A protein surface that mixes exposed aromatic rings with charged side chains sets a binder two chemical tasks: it must shelter the rings from water, and it must offer a partner to any polar group it covers along the way. The site considered here is such a surface, on a bacterial 4Fe-4S dicluster domain-containing protein, and the binder is a helical miniprotein of 84 residues. All structures and changes in binding are computed, and none has been checked by experiment.

Target sequence: MLVIYPKWCKACGICYDLCPQGTLDSDDEGKVYIKYPETCTGCRICELHCPDFAILVTGEPRKAPKAPDK

Starting binder sequence: SREAIYERLRDLLQDGYPGSEVVDIARDDYGLSDDQVDRLKDAQDDARDALRDFVEENPDDPDPDTAAEVIAEVLADNLLDILQ

Predicted starting complex, target first:
Amino acid sequence: MLVIYPKWCKACGICYDLCPQGTLDSDDEGKVYIKYPETCTGCRICELHCPDFAILVTGEPRKAPKAPDK
Amino acid sequence: SREAIYERLRDLLQDGYPGSEVVDIARDDYGLSDDQVDRLKDAQDDARDALRDFVEENPDDPDPDTAAEVIAEVLADNLLDILQ
């Protein structure tokens, strides 16, 4: 499960640039949101590279499909 | 005091200051040295772990104001130890 606290997001883009599954995208302000929640594997790459407390991953890692190409 | 530190950090987080800015503000408020700032930055990893535990315990309702309290608790304990 992904949890996002947008008030702490600095719109740095690190999390959605690094997500290997394409789960995350940016909104009009550049802040992260969950575009394809079903694609998240729980790898925690976004959590570990977020410089603040804006995004967290809970639960066990799982297999999941990749997001479609934009 | 611990309570004063906790309330300061909690209020900053609830006002939308992210963890990196809270460390910078604490540096100015408490006159921290570079080594003390590094120790406080290391404590943010502990705060993230506590926040993840809170979210896992509250998967349907991880309230952001309560999340700020969880973070502030950890950071205040560490800052108090740093200032001793």

In the starting model, the binder's Leu13, Pro18, Ala67, Ala68 and Ile71 surround the target's Trp8, while the third helix lies against the target's Phe53. The binder's Ser20 hydrogen-bonds to target Lys10 and Asp52, and salt bridges join binder Glu21, Arg52 and Asp65 to target Lys10, Glu47 and Lys7, respectively. This design serves as the current lead, and all replacements are made in the binder.

In this binder, Q14Y/P18R/R48H/D63L reduces predicted binding. Arg18 forms a salt bridge with target Asp52 and His48 reaches more of the target, but the proline's contact with target Trp8 disappears, as do the hydrogen bonds of binder Ser20. The new ion pair may not repay those losses.

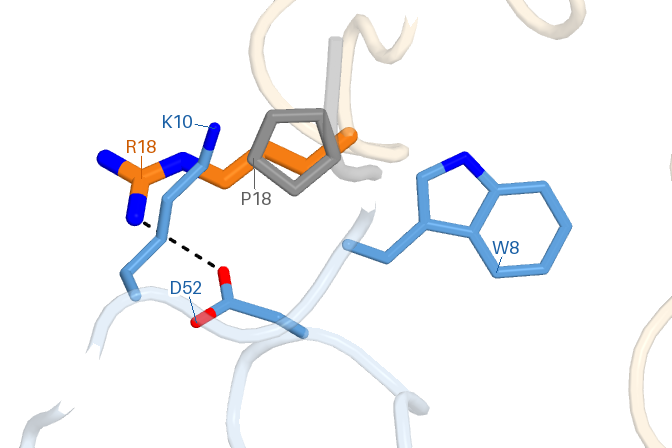
P18R beside target Trp8, Lys10 and Asp52, with the old side chain gray, the new one orange and target residues blue. These views use one predicted model apiece and draw its polar contacts as dashes; the description keeps to bonds found in a majority of the models.

The computed verdict on P18E/L51K/R52Q/A67I is strongly detrimental. No reliable bound structure emerges, so only the old contacts can guide an explanation. Lys51 puts a charge where leucine meets target Tyr5, Phe53 and Leu56, and Gln52 cannot keep the salt bridge to target Glu47.

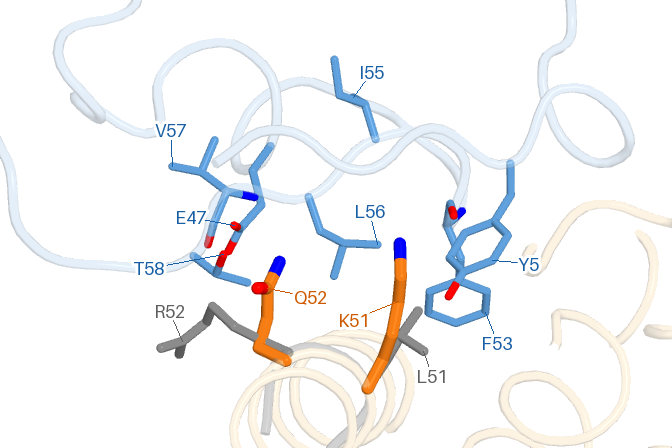
L51K and R52Q, laid onto the earlier design's pose, near target Tyr5, Glu47, Phe53 and Leu56.

L13W/P64E/A67L/I71W appears highly detrimental to predicted binding, and the binder's placement becomes uncertain. Positions 13, 67 and 71 all border target Trp8 in the current lead. Enlarging them together plausibly leaves too little room for its indole ring.

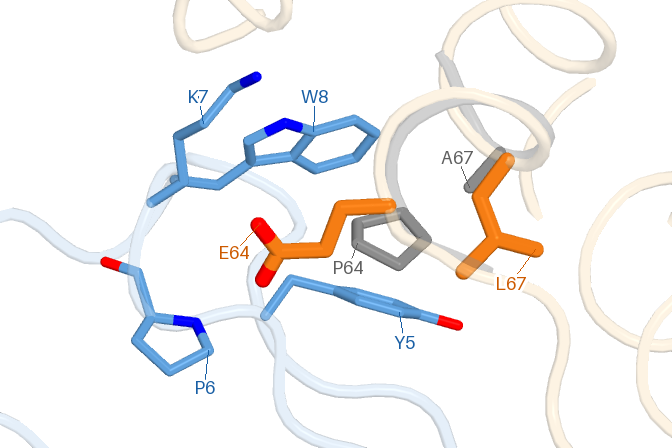
P64E and A67L with target Tyr5, Lys7 and Trp8.

R48E/P64L/A67L/A68K sharply reduces expected binding, again without a dependable model of the complex. Both alanines that face target Trp8 give way to long side chains, one of them charged, so crowding is a reasonable suspicion.

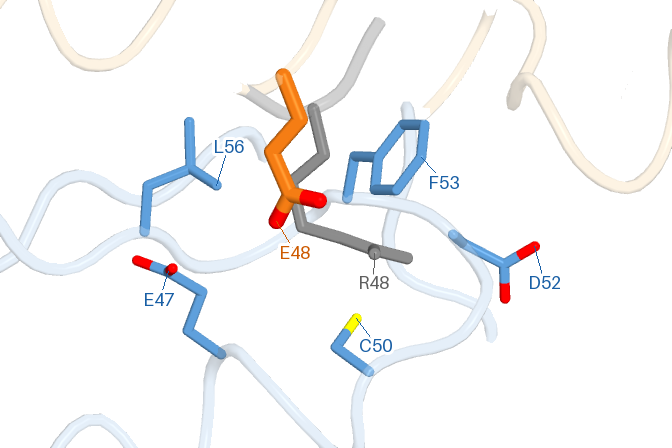
R48E with target Glu47, Asp52 and Phe53.

For E21P/Q44S/L51E/A68V, the predicted verdict is detrimental, and the binding mode is unresolved. Pro21 cannot form the salt bridge to target Lys10, while Glu51 brings a carboxylate to a hydrophobic patch, where shedding its water would probably be costly.

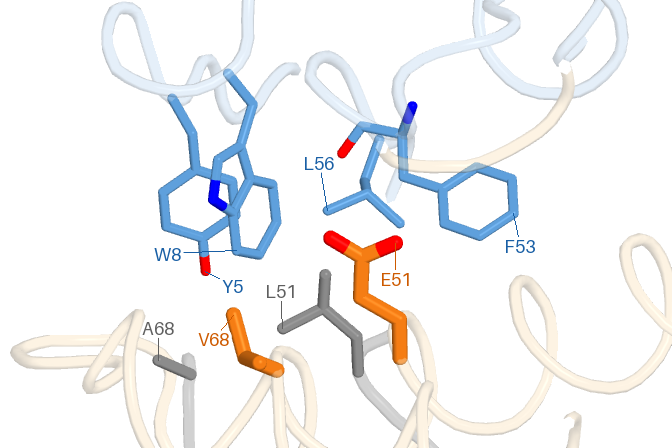
L51E and A68V facing target Tyr5, Trp8, Phe53 and Leu56.

L13F/Y17F/P18G/D77E appears inconsequential for predicted binding and is not retained. Phe13 keeps the backbone hydrogen bond to target Trp8 and also touches Phe53. Gly18 gives up most of the proline's packing, and binder Ser20 loses its bond to target Lys10, but binder Gly16 and Gly19 gain backbone hydrogen bonds to target Lys10 and Asp52. Gains and losses seem to balance.

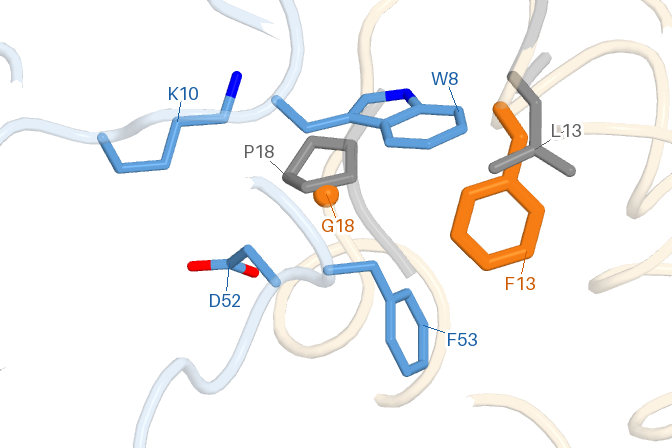
L13F and P18G among target Trp8, Lys10, Asp52 and Phe53.

E21D/L51N/E56L/A68P greatly reduces computed binding and leaves no trustworthy arrangement of the two proteins. Asn51 places a polar amide against the target's hydrophobic patch. Pro68, lacking a backbone NH, may also distort the helix that faces target Trp8.

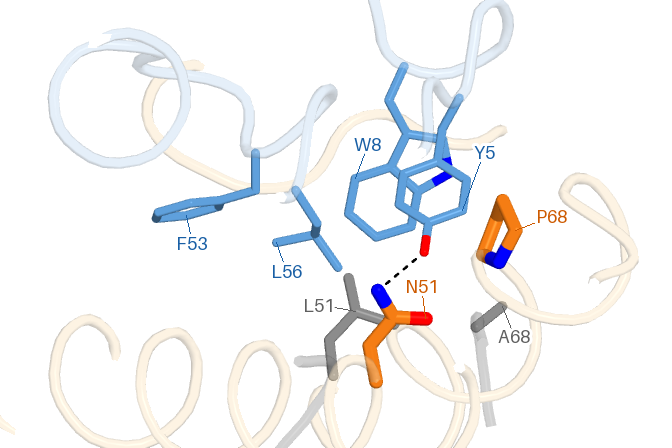
L51N and A68P near target Tyr5, Trp8, Phe53 and Leu56.

The modelled verdict on P18Y/S20D/F54Y/A68L is detrimental, with the docking in doubt. The hydroxyl of binder Ser20 suits the carboxylate of target Asp52, whereas an aspartate would be expected to repel it. Leu68 also adds bulk beside target Trp8.

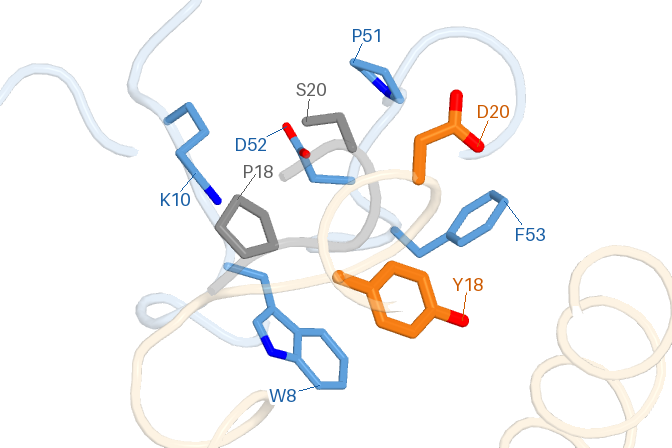
P18Y and S20D with target Trp8, Lys10, Pro51 and Asp52.

G16E/Q44M/R48L/A67G appears detrimental to predicted binding and yields no clear complex. Nonpolar residues at 44 and 48 might seem suited to target Phe53, but they arrive with changes that could disturb the fold: the loop loses a flexible glycine, and the fourth helix gains one in place of a methyl group that touches target Tyr5 and Trp8.

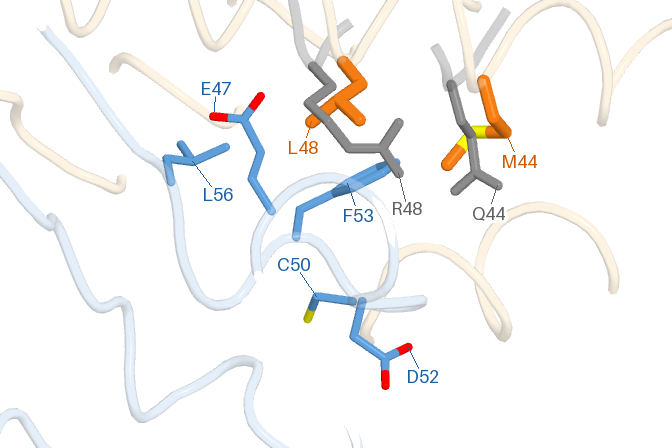
R48L and Q44M near target Glu47, Asp52 and Phe53.

In this binder, L13D/P18K/R48L/R52D reduces predicted binding severely, and the contacts cannot be established. Aspartate at 13 exchanges hydrophobic cover on target Trp8 for a charge. Aspartate at 52 turns an attraction to target Glu47 into a likely repulsion.

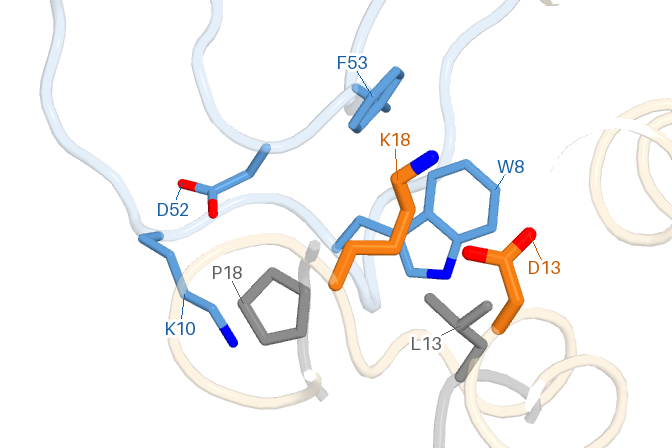
P18K and L13D beside target Trp8, Lys10, Asp52 and Phe53.

The calculation judges Y17I/E21L/P59V/A67P detrimental and finds no convincing placement. Leu21 cannot pair with the charge of target Lys10, and Pro67 may deform the fourth helix where it meets target Tyr5 and Trp8.

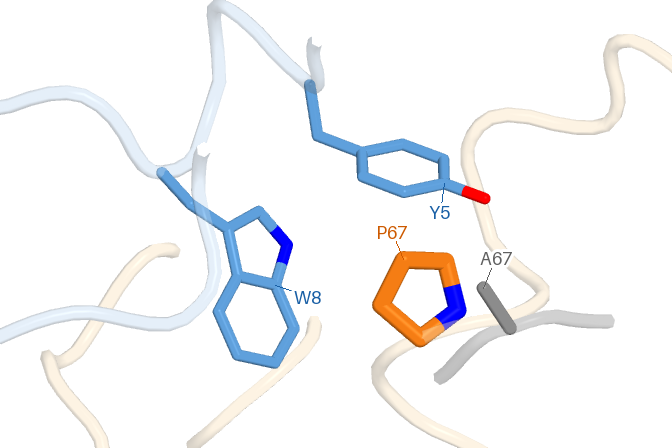
A67P with target Tyr5 and Trp8.

Y17W/R48E/E56R/D65M appears detrimental to computed binding, although the complex remains interpretable. Glu48 still rests on target Phe53, but Met65 forfeits the salt bridge to target Lys7, and Arg56 only grazes target Thr58. Binder Pro18 also leaves target Trp8, and binder Ser20 loses part of its hydrogen bonding, suggesting an interface loosened in several places.

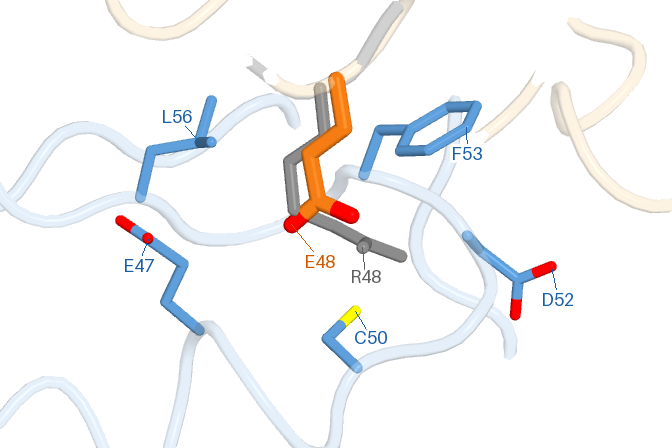
R48E among target Glu47, Asp52, Phe53 and Leu56.

L13A/P59L/P62T/P64Q boosts predicted binding and becomes the current lead. Where Pro64 touches target Tyr5, Gln64 extends along Tyr5, Lys7 and Trp8. Ala13 and Thr62 keep their backbone hydrogen bonds to target Trp8 and Tyr5 while giving up packing, and Leu59 leaves target Met1. Binder Gly16 and Gly19 gain backbone bonds to target Lys10 and Asp52. Wider coverage from position 64 and a loop freed of prolines may both help, but their effects cannot be separated.

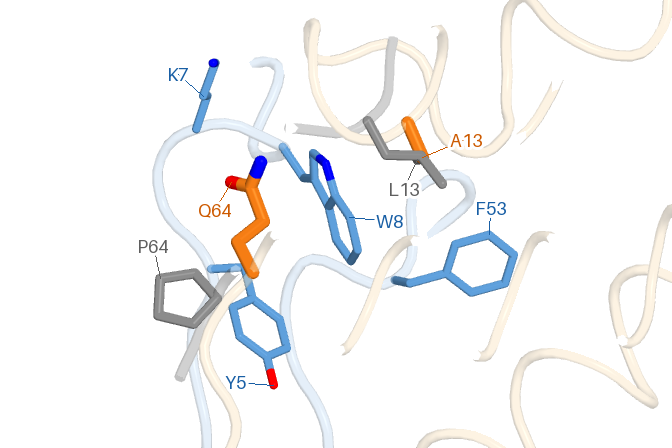
P64Q and L13A with target Tyr5, Lys7, Trp8 and Phe53.

Against this new lead, the predicted verdict on G19R/R48E/D49S/A67M is strongly detrimental, and no binding mode is well supported. Ser49 removes a negative charge near target Glu47, but Glu48 introduces another where arginine lies against that same residue. Met67 may also crowd target Tyr5 and Trp8.

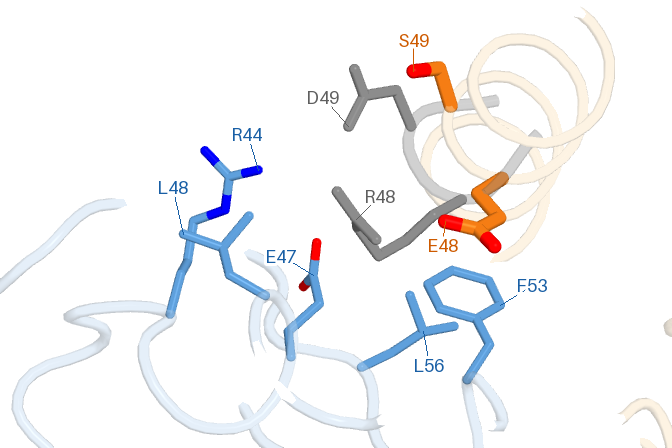
R48E and D49S near target Arg44, Glu47, Leu48 and Phe53.

S20A/L51F/E56N/Q64T appears detrimental to predicted binding. Phe51 adds target Tyr5, Trp8 and Phe53 to the leucine's contact with Leu56. However, binder Gly19 and position 20 lose their hydrogen bonds to target Asp52, with Ala20 bonding to the backbone of target Pro51 instead. Asn56 no longer reaches the backbone of target Gly59, and Thr64 leaves Tyr5. The extra aromatic packing apparently fails to compensate.

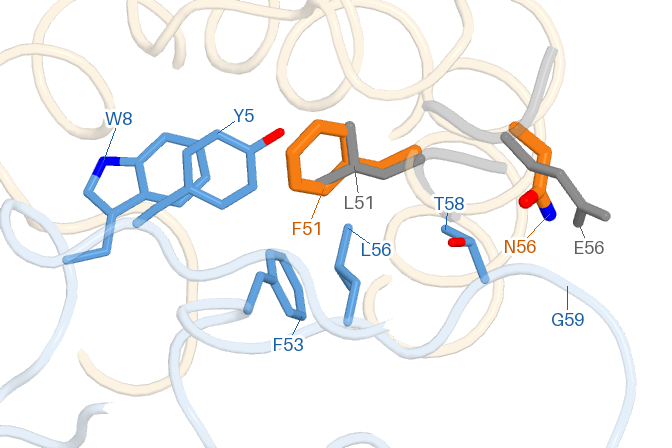
L51F and E56N with target Tyr5, Trp8, Phe53, Leu56, Thr58 and Gly59.

A13M/P18Y/G19K/D60M reduces expected binding. Met13 covers target Trp8 and Phe53, and Lys19 lies along target Pro51, Asp52 and Phe53, while Tyr18 trades Phe53 for Lys10 and Met60 trades Val3 for Thr58. Binder Ser20 loses its hydrogen bonds to target Asp52, possibly because its enlarged neighbors displace it.

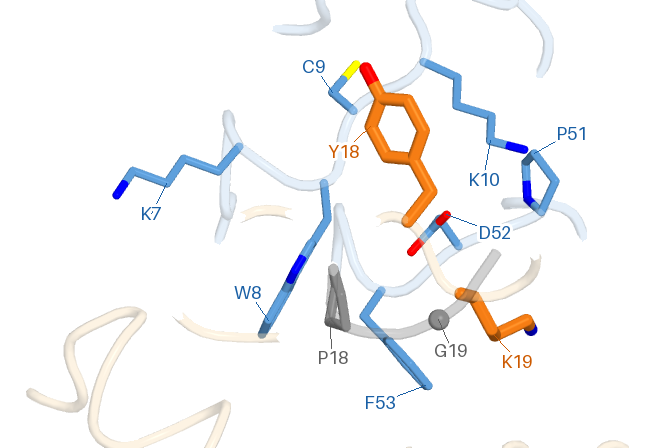
P18Y and G19K near target Trp8, Lys10, Asp52 and Phe53, with the old binder laid onto the new pose.

For R48Y/Q64W/A67V/A68M, the computed verdict is heavily detrimental, with no credible docked structure. Positions 64, 67 and 68 all grow on the helix face next to target Trp8. Overfilling is a plausible cause, although Tyr48 also removes a positive charge beside target Glu47.

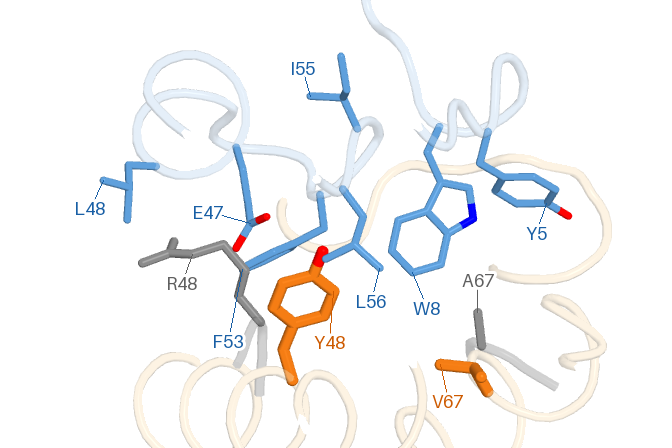
R48Y and A67V among target Tyr5, Trp8, Glu47 and Phe53.

S20R/E56L/D60Y/T62L appears detrimental to modelled binding. Arg20 makes a salt bridge with target Asp52, and Tyr60 spreads over target Met1, Val3 and Thr58. Yet the hydrogen bonds from binder Gly19 and Ser20 to Asp52 are gone, Leu56 cannot bond to target Gly59, and binder Val55 leaves Val3. As with Arg18, an ion pair to Asp52 may be a poor exchange for close hydrogen bonding.

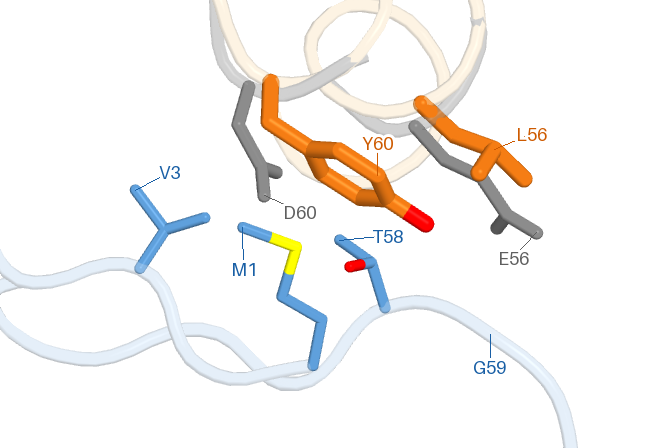
D60Y and E56L along target Met1, Val3, Thr58 and Gly59.

In this binder, A13L/P18G/Q44K/Q64V boosts predicted binding substantially and is carried forward. The restored Leu13 touches both Trp8 and Phe53 of the target, and Val64 keeps the glutamine's contacts with Tyr5, Lys7 and Trp8 using a compact, nonpolar side chain. Whereas Gln44 only brushes target Phe53, Lys44 lays its chain on the ring and hydrogen-bonds to the backbone of target Pro51. Gly18 makes little contact, but may let the loop settle closer: binder Ser20 gains a backbone bond to Pro51, and binder Ala47 and Ala68 close in on Phe53 and Trp8. The gain belongs to the four replacements together.

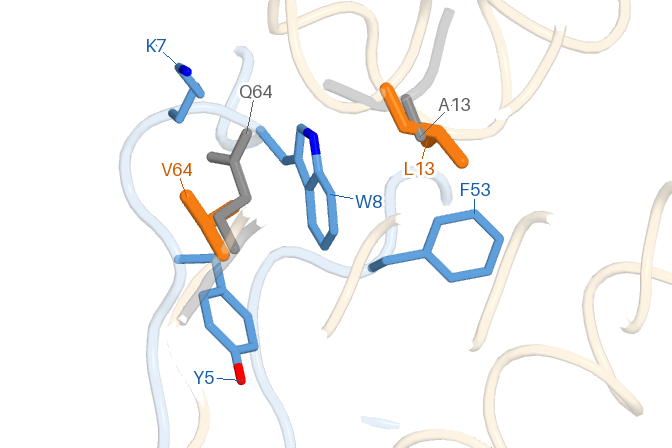
Q64V and A13L around target Tyr5, Lys7, Trp8 and Phe53.

This variant is the best of the series, with a confidently modelled interface and predicted binding far above that of the start. Its net changes are P18G/Q44K/P59L/P62T/P64V.

Final binder sequence: SREAIYERLRDLLQDGYGGSEVVDIARDDYGLSDDQVDRLKDAKDDARDALRDFVEENLDDTDVDTAAEVIAEVLADNLLDILQ

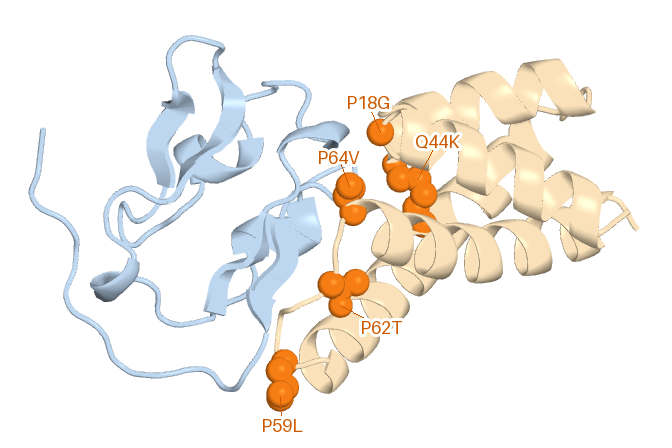
The whole final complex, with the target pale blue, the binder pale orange and side chains that differ from the start as orange spheres.

Because every variant combines several replacements, the preferences of individual positions remain inferences. Above all, the predictions favor a close-fitting, nonpolar enclosure for target Trp8 and Phe53. Binder Leu13 and Ile71 touch both rings, Val64 covers Tyr5, Lys7 and Trp8, and Ala67 and Ala68 complete the wall. Every variant that alters either alanine fares worse and lacks a reliable bound structure. Beside Phe53, the predictions favor a small Ala47 and the long, positively charged Lys44 and Arg48, with Leu51 on target Leu56 and Val55 on target Val3.

Around this core, the predictions favor short-range hydrogen bonds. Binder glycines at 16, 18 and 19, followed by Ser20, form a compact segment that bonds to target Lys10, Pro51 and Asp52, while the backbone at 13 and 62 engages target Trp8 and Tyr5. At the rim, binder Glu21 and Arg52 pair with target Lys10 and Glu47, and binder Glu56 and Asp60 hydrogen-bond to target Gly59 and Thr58. The changes to avoid, on this computed evidence, are bulk or proline at 67 and 68, polar or charged groups at 51, acids facing Glu47, and large side chains at 18 to 20 that gain contacts at the expense of the hydrogen bonds to Asp52.